# Side-chain swaps in a minibinder against a DUF493 protein

## The starting design

The starting design was a 91-residue helical minibinder, modelled against a DUF493 domain-containing protein from Ignavibacteriota. All structures here were computed rather than measured, so every effect on binding is a prediction.

Target sequence: MIIGEGNKKPNIEYPCKWTFKVIGNDLEKMIAAMEEVSTGFDYEITSSNISKKGNYFSMNLIVLLNSDTERISIYNLLSERPCIKYIL

Starting binder: DEEDFLKQIDKFLHSKISVEYLVNQLAGNKFVKKYIEFLRRKYKSREEQRKAFSQVIYEILKTNYGMEDEVIELVLDVFDEVFDGLIDYYQ

A model of the two together, with the target as the first chain:
């Protein structure tokens, strides 16, 4: 396993508020997914943008995180939801 | 130059790191620095530099990730902030 060769690794200091910017095609289902994934966390959901044709939405899920384990867990759970197409 | 820069963008897009932290991740990267310096030499205005930056981002999202133009529209809004951060960092 090659670790850190030529790549800058993130140095995330916890606790921190982390923003997951999600893009998907169903606003109601996206909000429900973000709420379900964030159960038990201090979180906030804000809207961001709607595509010109109105078929895609971006939203921010802001979560107070205490560890990389929590961050990666939330990322993976979000990515499993069909309505969430991309996480930035 | 452009190819090396895009490799850095591609690595980031596979990293599970929020785009909010992208400038921090790319700051000090020699390939990113060279690309920003190239944009500044080739284009006189910040808006021309932004358009060139956005065009290369569009291309990688389209060709490598198969994103629809409607999705790319939303992603490019985020990369506008990345552009501003990188330009400010390397000024």
């Amino acid at each position: 396993m090659i670790i850190g060769e030529g790549n800058k690794k993130p140095n995330i200091e916890y606790p921190c508020k982390w923003t997951f910017k999600v893009i998907g095609n169903d606003l109601e289902k996206m909000i429900a997914a973000m709420e379900e994934v964030s159960t038990g966390f201090d979180y906030e959901i804000t809207s961001s943008n709607i595509s010109k044709k109105g078929n895609y939405f971006s939203m921010n899920l802001i979560v107070l995180l205490n560890s990389d384990t929590e961050r990666i867990s939330i990322y993976n759970l979000l990515s499993e939801r069909p309505c969430i197409k991309y996480i930035l | 130059d452009e190819e090396d820069f895009l490799k850095q963008i591609d690595k980031f897009l596979h990293s599970k790191i929020s785009v909010e932290y992208l400038v921090n991740q790319l700051a000090g990267n020699k390939f990113v620095k060279k690309y920003i310096e190239f944009l500044r030499r080739k284009y006189k205005s910040r808006e021309e530099q932004r358009k060139a930056f956005s065009q290369v981002i569009y291309e990688i999202l389209k060709t490598n990730y198969g994103m629809e133009d409607e999705v790319i529209e939303l992603v490019l809004d985020v990369f506008d902030e990345v552009f501003d951060g990188l330009i400010d960092y390397y000024q």

Binder helix 5 lay along the target's strands and the loop from Ser51 to Tyr56. Its Glu70 hydrogen-bonded into that loop, while its Leu74 sat against target Ile23, Tyr56 and Phe57. Just before this helix, binder Met67 rested on target Tyr86. Elsewhere, the binder's loop from Lys16 to Ser18 and the adjoining helix 2 reached target Pro10, Trp18, Arg71 and Tyr75.

Each mutant was built on and compared with the reference, the best design up to that point.

## V19T, M67K and E70P

The mutant combining V19T, M67K and E70P scored far below the starting design. It could not be placed reliably on the target, so its contacts were unknown. Proline cannot reproduce the side-chain hydrogen bonds of Glu70 to target Ser51 and Asn55, and lysine put a charge where Met67 had met target Tyr86; either may have contributed.

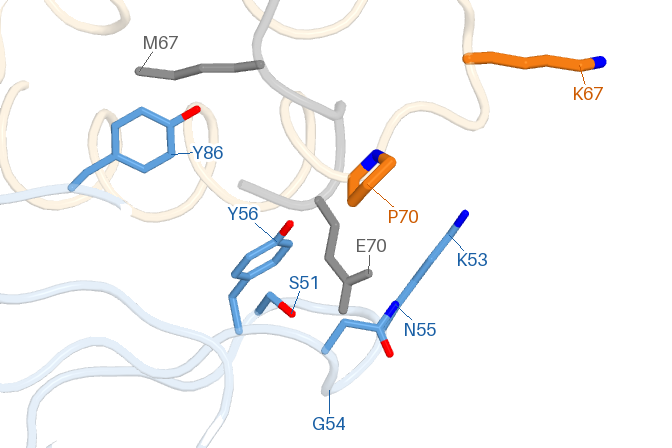
E70P and M67K, with old side chains gray, new ones orange, and target residues including Ser51, Asn55 and Tyr86 blue. Throughout, dashed lines are the polar contacts of just the one model drawn; the discussion ignores those that don't recur across predictions.

## V19L and E70I

Together, V19L and E70I were predicted to be very harmful. Ile70 still touched target Ser51 and Tyr56, but its hydrocarbon side chain made none of the glutamate's hydrogen bonds. In helix 2, Leu19 lost the valine's contact with target Leu88. The binder also shifted, its Ser15 replacing Lys16 against target Arg71 and Tyr75.

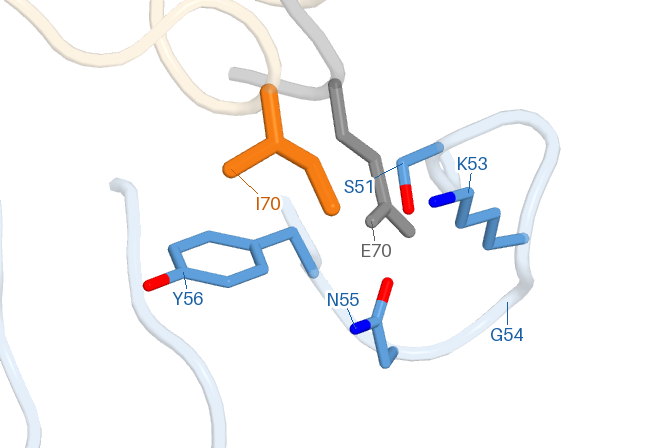
E70I beside target Ser51, Asn55 and Tyr56.

## V19E and N24K

With V19E and N24K, both in helix 2, the binder was predicted to bind more weakly. Glu19 only grazed target Lys21 and Leu88, and Lys24 lost the asparagine's faint contact with target Lys8. Nearby losses may have mattered too: binder Ile17 left target Trp18, and binder Glu20 no longer hydrogen-bonded to target Thr19.

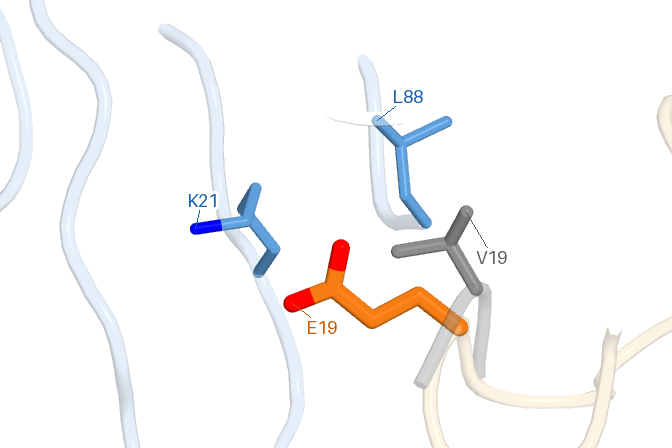
V19E with target Lys21 and Leu88.

## V19I and M67A

Pairing V19I with M67A gave a mutant that scored far below the reference. Ile19 hardly met target Leu88, and the short Ala67 scarcely reached target Tyr86. Thinner nonpolar packing at both sites was a plausible cause.

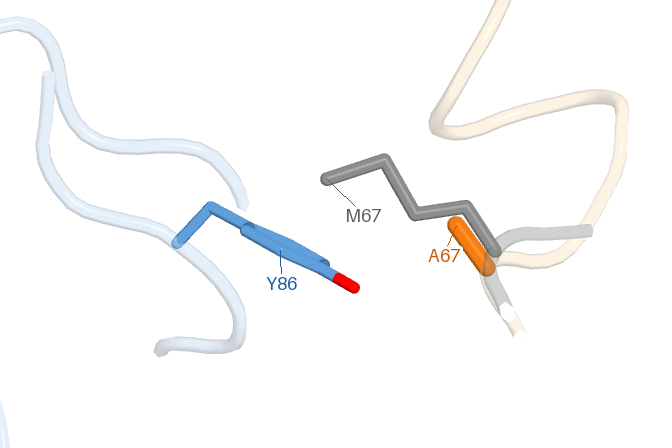
M67A next to target Tyr86.

## K16E, N24K and D77N

Much weaker binding was predicted for K16E, N24K and D77N. Glu16 formed a salt bridge with target Arg71 and stayed against Tyr75, but gave up the lysine's contacts with target Ile72 and Asn76. In helix 5, Asn77 lost the aspartate's hydrogen bond to target Asn49. Lys24 found no lasting partner, and binder Ile17 left target Pro10 and Trp18, so the new charge pair apparently could not offset the losses.

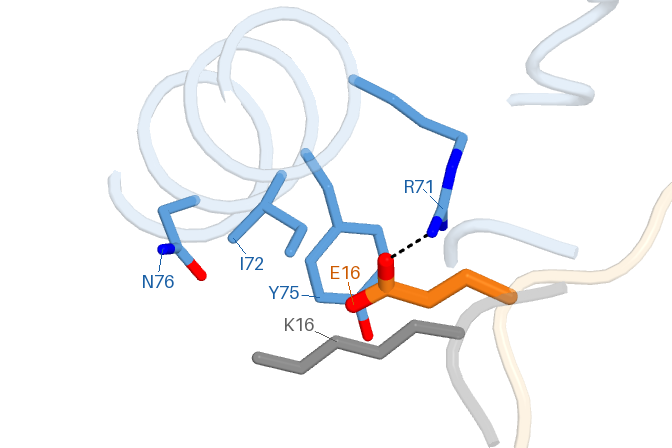
K16E among target Arg71, Ile72, Tyr75 and Asn76.

## K11S, K16W and E70T

The swaps K11S, K16W and E70T scored far below the reference, and no dependable bound arrangement emerged. Lys11 in helix 1 had only brushed target Asn7. Likelier causes were the bulky tryptophan in the binder's loop, or a threonine too short to reproduce the bonds of Glu70.

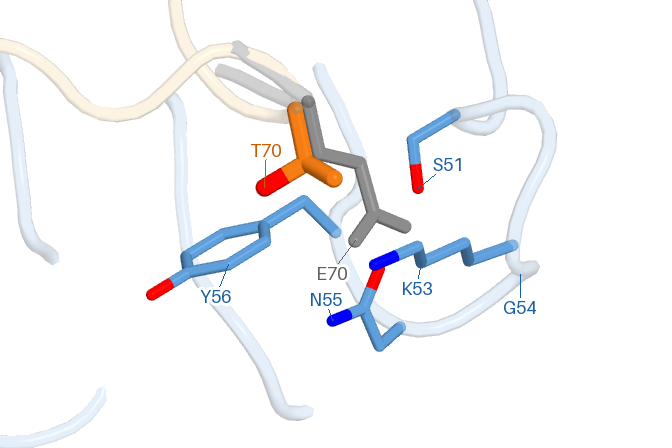
E70T with target Ser51, Lys53, Asn55 and Tyr56.

## K11R, V19L and M67Q

The combination of K11R, V19L and M67Q was predicted to be harmful. Neither Arg11 nor Leu19 engaged the target consistently, and Gln67 only skimmed target Lys85 and Tyr86. Glutamine is about as long as methionine but polar, which may suit that ring less well. Binder Val75 gained contact with Tyr86, while binder Ile17 and Glu20 lost their partners.

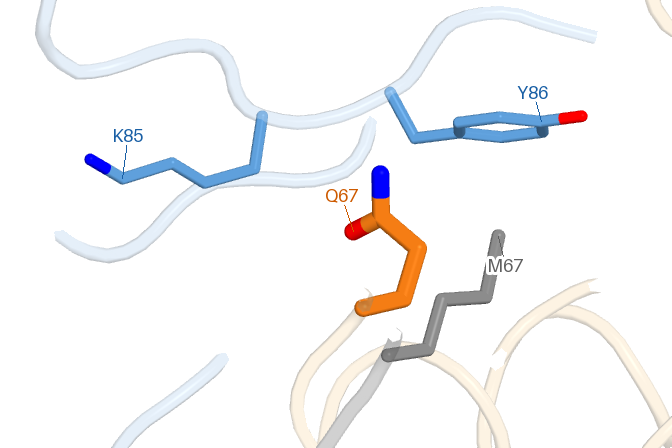
M67Q near target Lys85 and Tyr86.

## K16E and E37A

The mutant carrying K16E and E37A scored above the starting design and became the reference. Glu16 gave up the lysine's hold on the target helix and touched the target only lightly. The binder shifted so that its Ser15 took over the backbone hydrogen bond to target Arg71 and the contact with Tyr75, while its Phe12 reached target Leu88. Binder Ile17 and Tyr21 left target Trp18.

Position 37, in helix 3, had no stable target contact before or after. The new seating may explain the gain, but neither swap was isolated, and K16E had already appeared in a losing mutant.

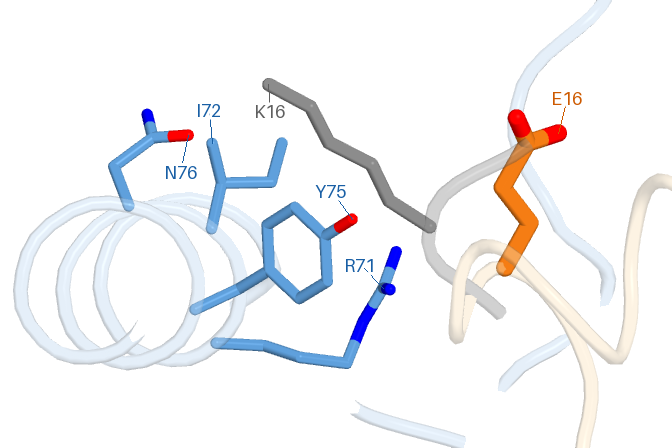
K16E with target Arg71, Ile72, Tyr75 and Asn76.

## V71A and V75L

In helix 5, V71A and V75L were predicted to weaken binding greatly. Ala71 still met target Tyr56 and Tyr86, and Leu75 kept target Leu88 while adding Ile23. These contacts did not explain so large a drop.

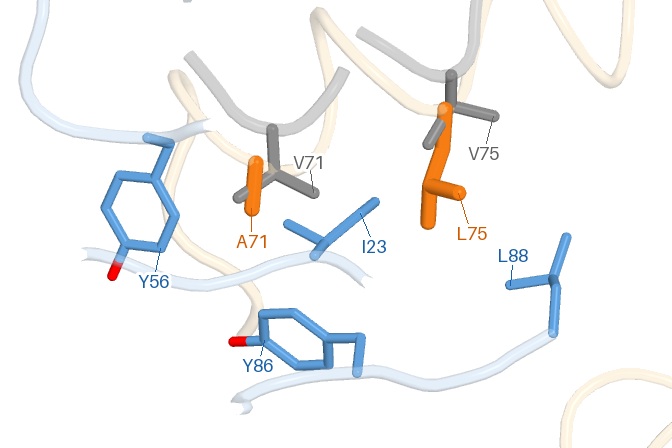
V71A and V75L against target Ile23, Tyr56, Tyr86 and Leu88.

## M67Y and L74F

The aromatic swaps M67Y and L74F scored below the reference. Tyr67 remained on target Tyr86, and Phe74 kept the leucine's partners while extending to target Ile50 and Ser51. Binder Glu70 even gained hydrogen bonds to the target loop's backbone. The rings may have fitted less comfortably than the flexible chains they replaced, though the contacts showed no clear cause.

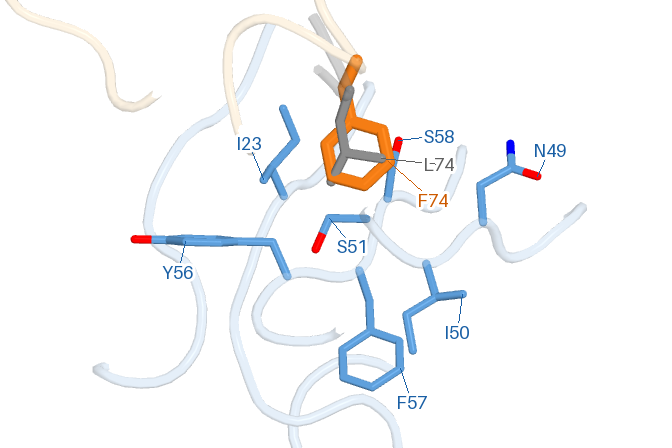
L74F among target Ile23, Ile50, Ser51, Tyr56 and Phe57.

## E70A, E73R and L74F

A mutant with E70A, E73R and L74F was predicted to bind far more weakly. Its position on the target was unresolved. Alanine removed the hydrogen-bonding group of Glu70, and arginine put a positive charge where Glu73 had bonded to the backbone of target Lys52. Both could have loosened the hold on this lysine-bearing loop.

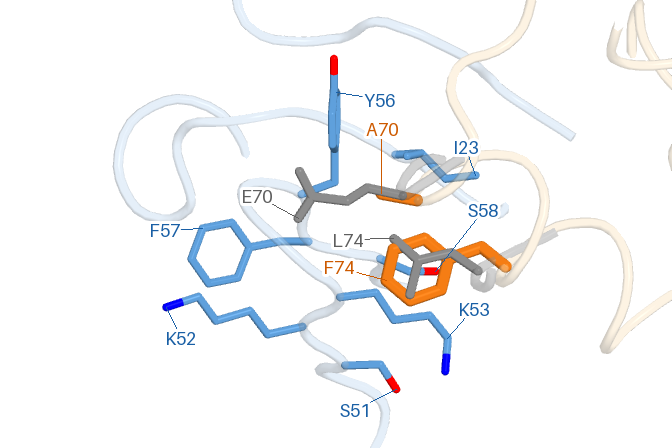
L74F and E70A with target Ile23, Ser51, Lys52 and Tyr56.

## K7Y and K30S

K7Y and K30S were jointly predicted to be helpful, and both were carried forward. Neither lysine had held the target. Tyr7, in helix 1, now brushed target Lys8, whereas Ser30 in helix 3 remained unengaged. Binder Tyr21 gained a hydrogen bond to the backbone of target Asn7 and contact with Pro10. Less positive charge near the target's Lys8 and Lys9 may have helped that segment settle.

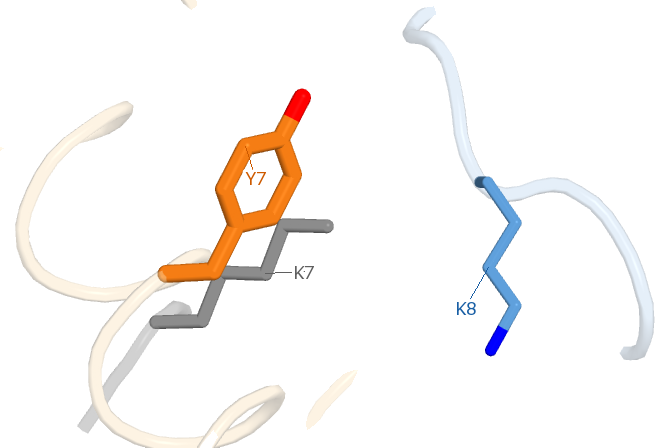
K7Y beside target Lys8.

## S15N, I17W and E70D

Introducing S15N, I17W and E70D left the design scoring far below the reference. In the binder's loop, Asn15 kept the serine's hydrogen bonds but lost its packing against target Ile87 and Leu88, and Trp17 stayed on target Pro10. Asp70 still bonded to target Ser51 and picked up the Lys53 backbone, but lost Asn55. Since aspartate retains the charge, reach may also matter at position 70.

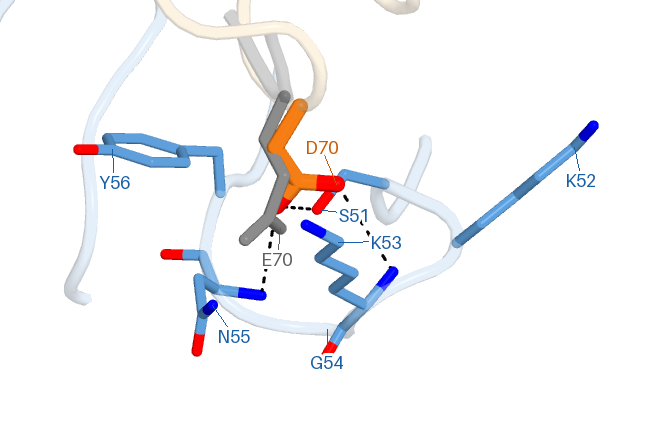
E70D with target Ser51, Lys53 and Asn55.

## Q8V, M67E and L74Y

The set Q8V, M67E and L74Y was predicted to be strongly harmful, and modelling gave no trustworthy complex. Gln8 in helix 1 had only grazed target Lys8. The other swaps brought a charge to the position facing target Tyr86 and a large, hydroxyl-bearing ring to the one facing Ile23 and Phe57, probably poor matches for those nonpolar surfaces.

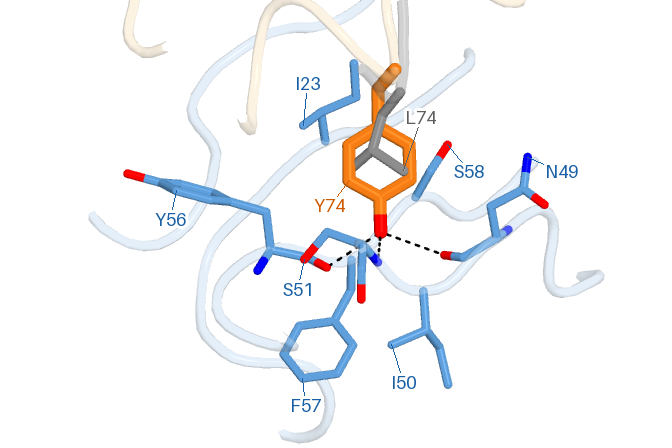
L74Y with target Ile23, Asn49, Tyr56 and Phe57.

## E16G and E70H

Predicted binding was far weaker with E16G and E70H. No reliable placement was found for this mutant either. Glycine may have made the binder's loop too mobile, and histidine lacks the carboxylate through which Glu70 had held target Ser51 and Asn55.

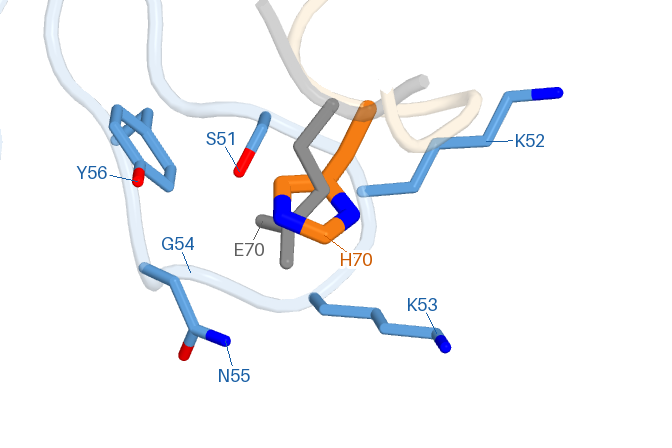
E70H alongside the target loop from Ser51 to Tyr56.

## H14K, V19E and Y21M

With H14K, V19E and Y21M, the binder was predicted to bind more tightly and became the reference. Val19 had by then no regular target contact, whereas Glu19 formed a salt bridge with target Lys21. Met21 traded the tyrosine's hydrogen bonds to the backbone of target Asn7 and Lys9 for broader nonpolar contact, keeping Pro10 and adding Ile12 and Trp18. Lys14 in helix 1, like the histidine, only skimmed target Tyr75 and Ile87.

V19E had made no such bridge in the earlier mutant with N24K, suggesting that its value depended on the binder's seating or the accompanying swaps.

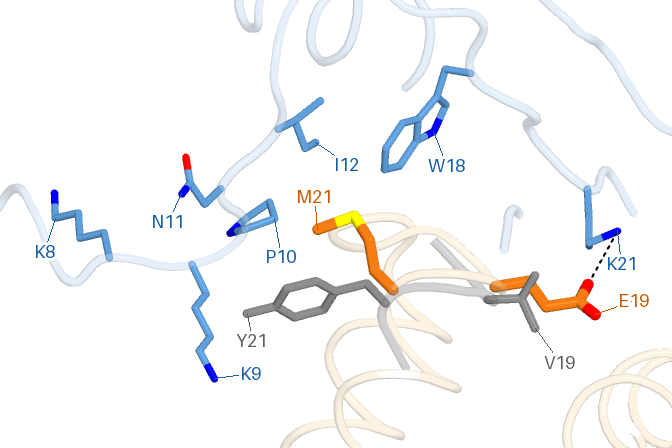
Y21M and V19E with target Pro10, Ile12, Trp18 and Lys21.

## K11L, F38D and V71P

The mutant bearing K11L, F38D and V71P scored above the reference, and all three swaps were kept. Leu11 lay against target Lys9 as the lysine had, but without a like charge, which may have favored the new salt bridge from binder Glu16 to Lys9. Binder Gln8 also gained a hydrogen bond to the backbone of target Lys8.

Pro71 preserved the valine's contacts with target Tyr56 and Tyr86. It sat near the start of helix 5, where proline is generally better tolerated than in mid-helix. Binder Glu68 lost its hold on Tyr56, and position 38 in helix 3 remained without a target partner. No single swap could be credited.

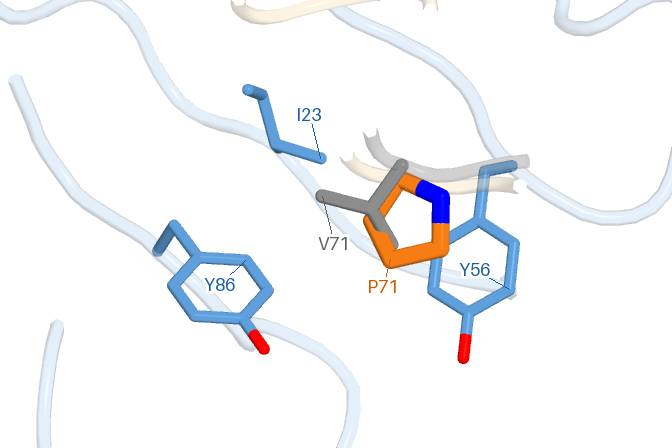
V71P with target Ile23, Tyr56 and Tyr86.

## The final design and what the predictions favored

This last mutant was the best overall and scored far above the starting design. It carried K7Y, K11L, H14K, K16E, V19E, Y21M, K30S, E37A, F38D and V71P.

Final binder: DEEDFLYQIDLFLKSEISEEMLVNQLAGNSFVKKYIADLRRKYKSREEQRKAFSQVIYEILKTNYGMEDEPIELVLDVFDEVFDGLIDYYQ

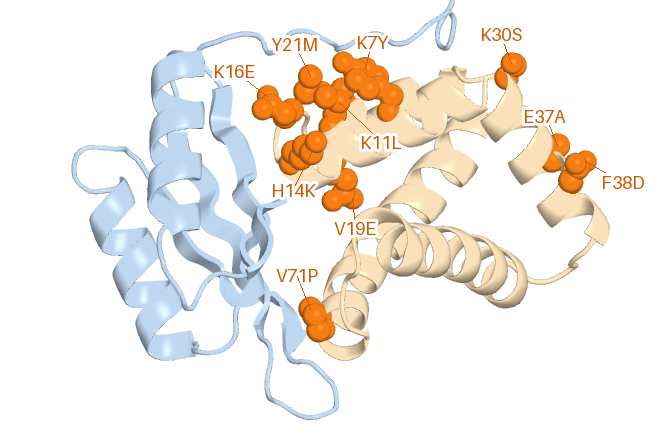
The final complex, with the target pale blue, the binder pale orange, and side chains that differ from the start as orange spheres.

Because swaps always came in groups, preferences at single positions remained inferences. Along helix 5, the predictions favored glutamate at binder position 70, long enough to hydrogen-bond to both Ser51 and Asn55 of the target, supported by binder Glu73 and Asp77. They favored moderately sized nonpolar side chains nearby: Leu74 against target Ile23 and Phe57, Met67 and a valine or proline at 71 against target Tyr86, and Val75 and Val78 against target Leu88.

Toward the binder's N-terminus, the favored design placed Ser15 against target Arg71 and Tyr75, and Met21 on target Pro10, Ile12 and Trp18. It met the target's positive charges with acidic or neutral side chains: Glu16 paired with target Lys9 and Arg71, Glu19 with target Lys21, and Tyr7 and Leu11 lay beside target Lys8 and Lys9. The predictions argued against replacing binder Glu70, even with aspartate, against small, polar or aromatic substitutes for Met67, against aromatic rings at position 74, and against shrinking position 71 while enlarging 75.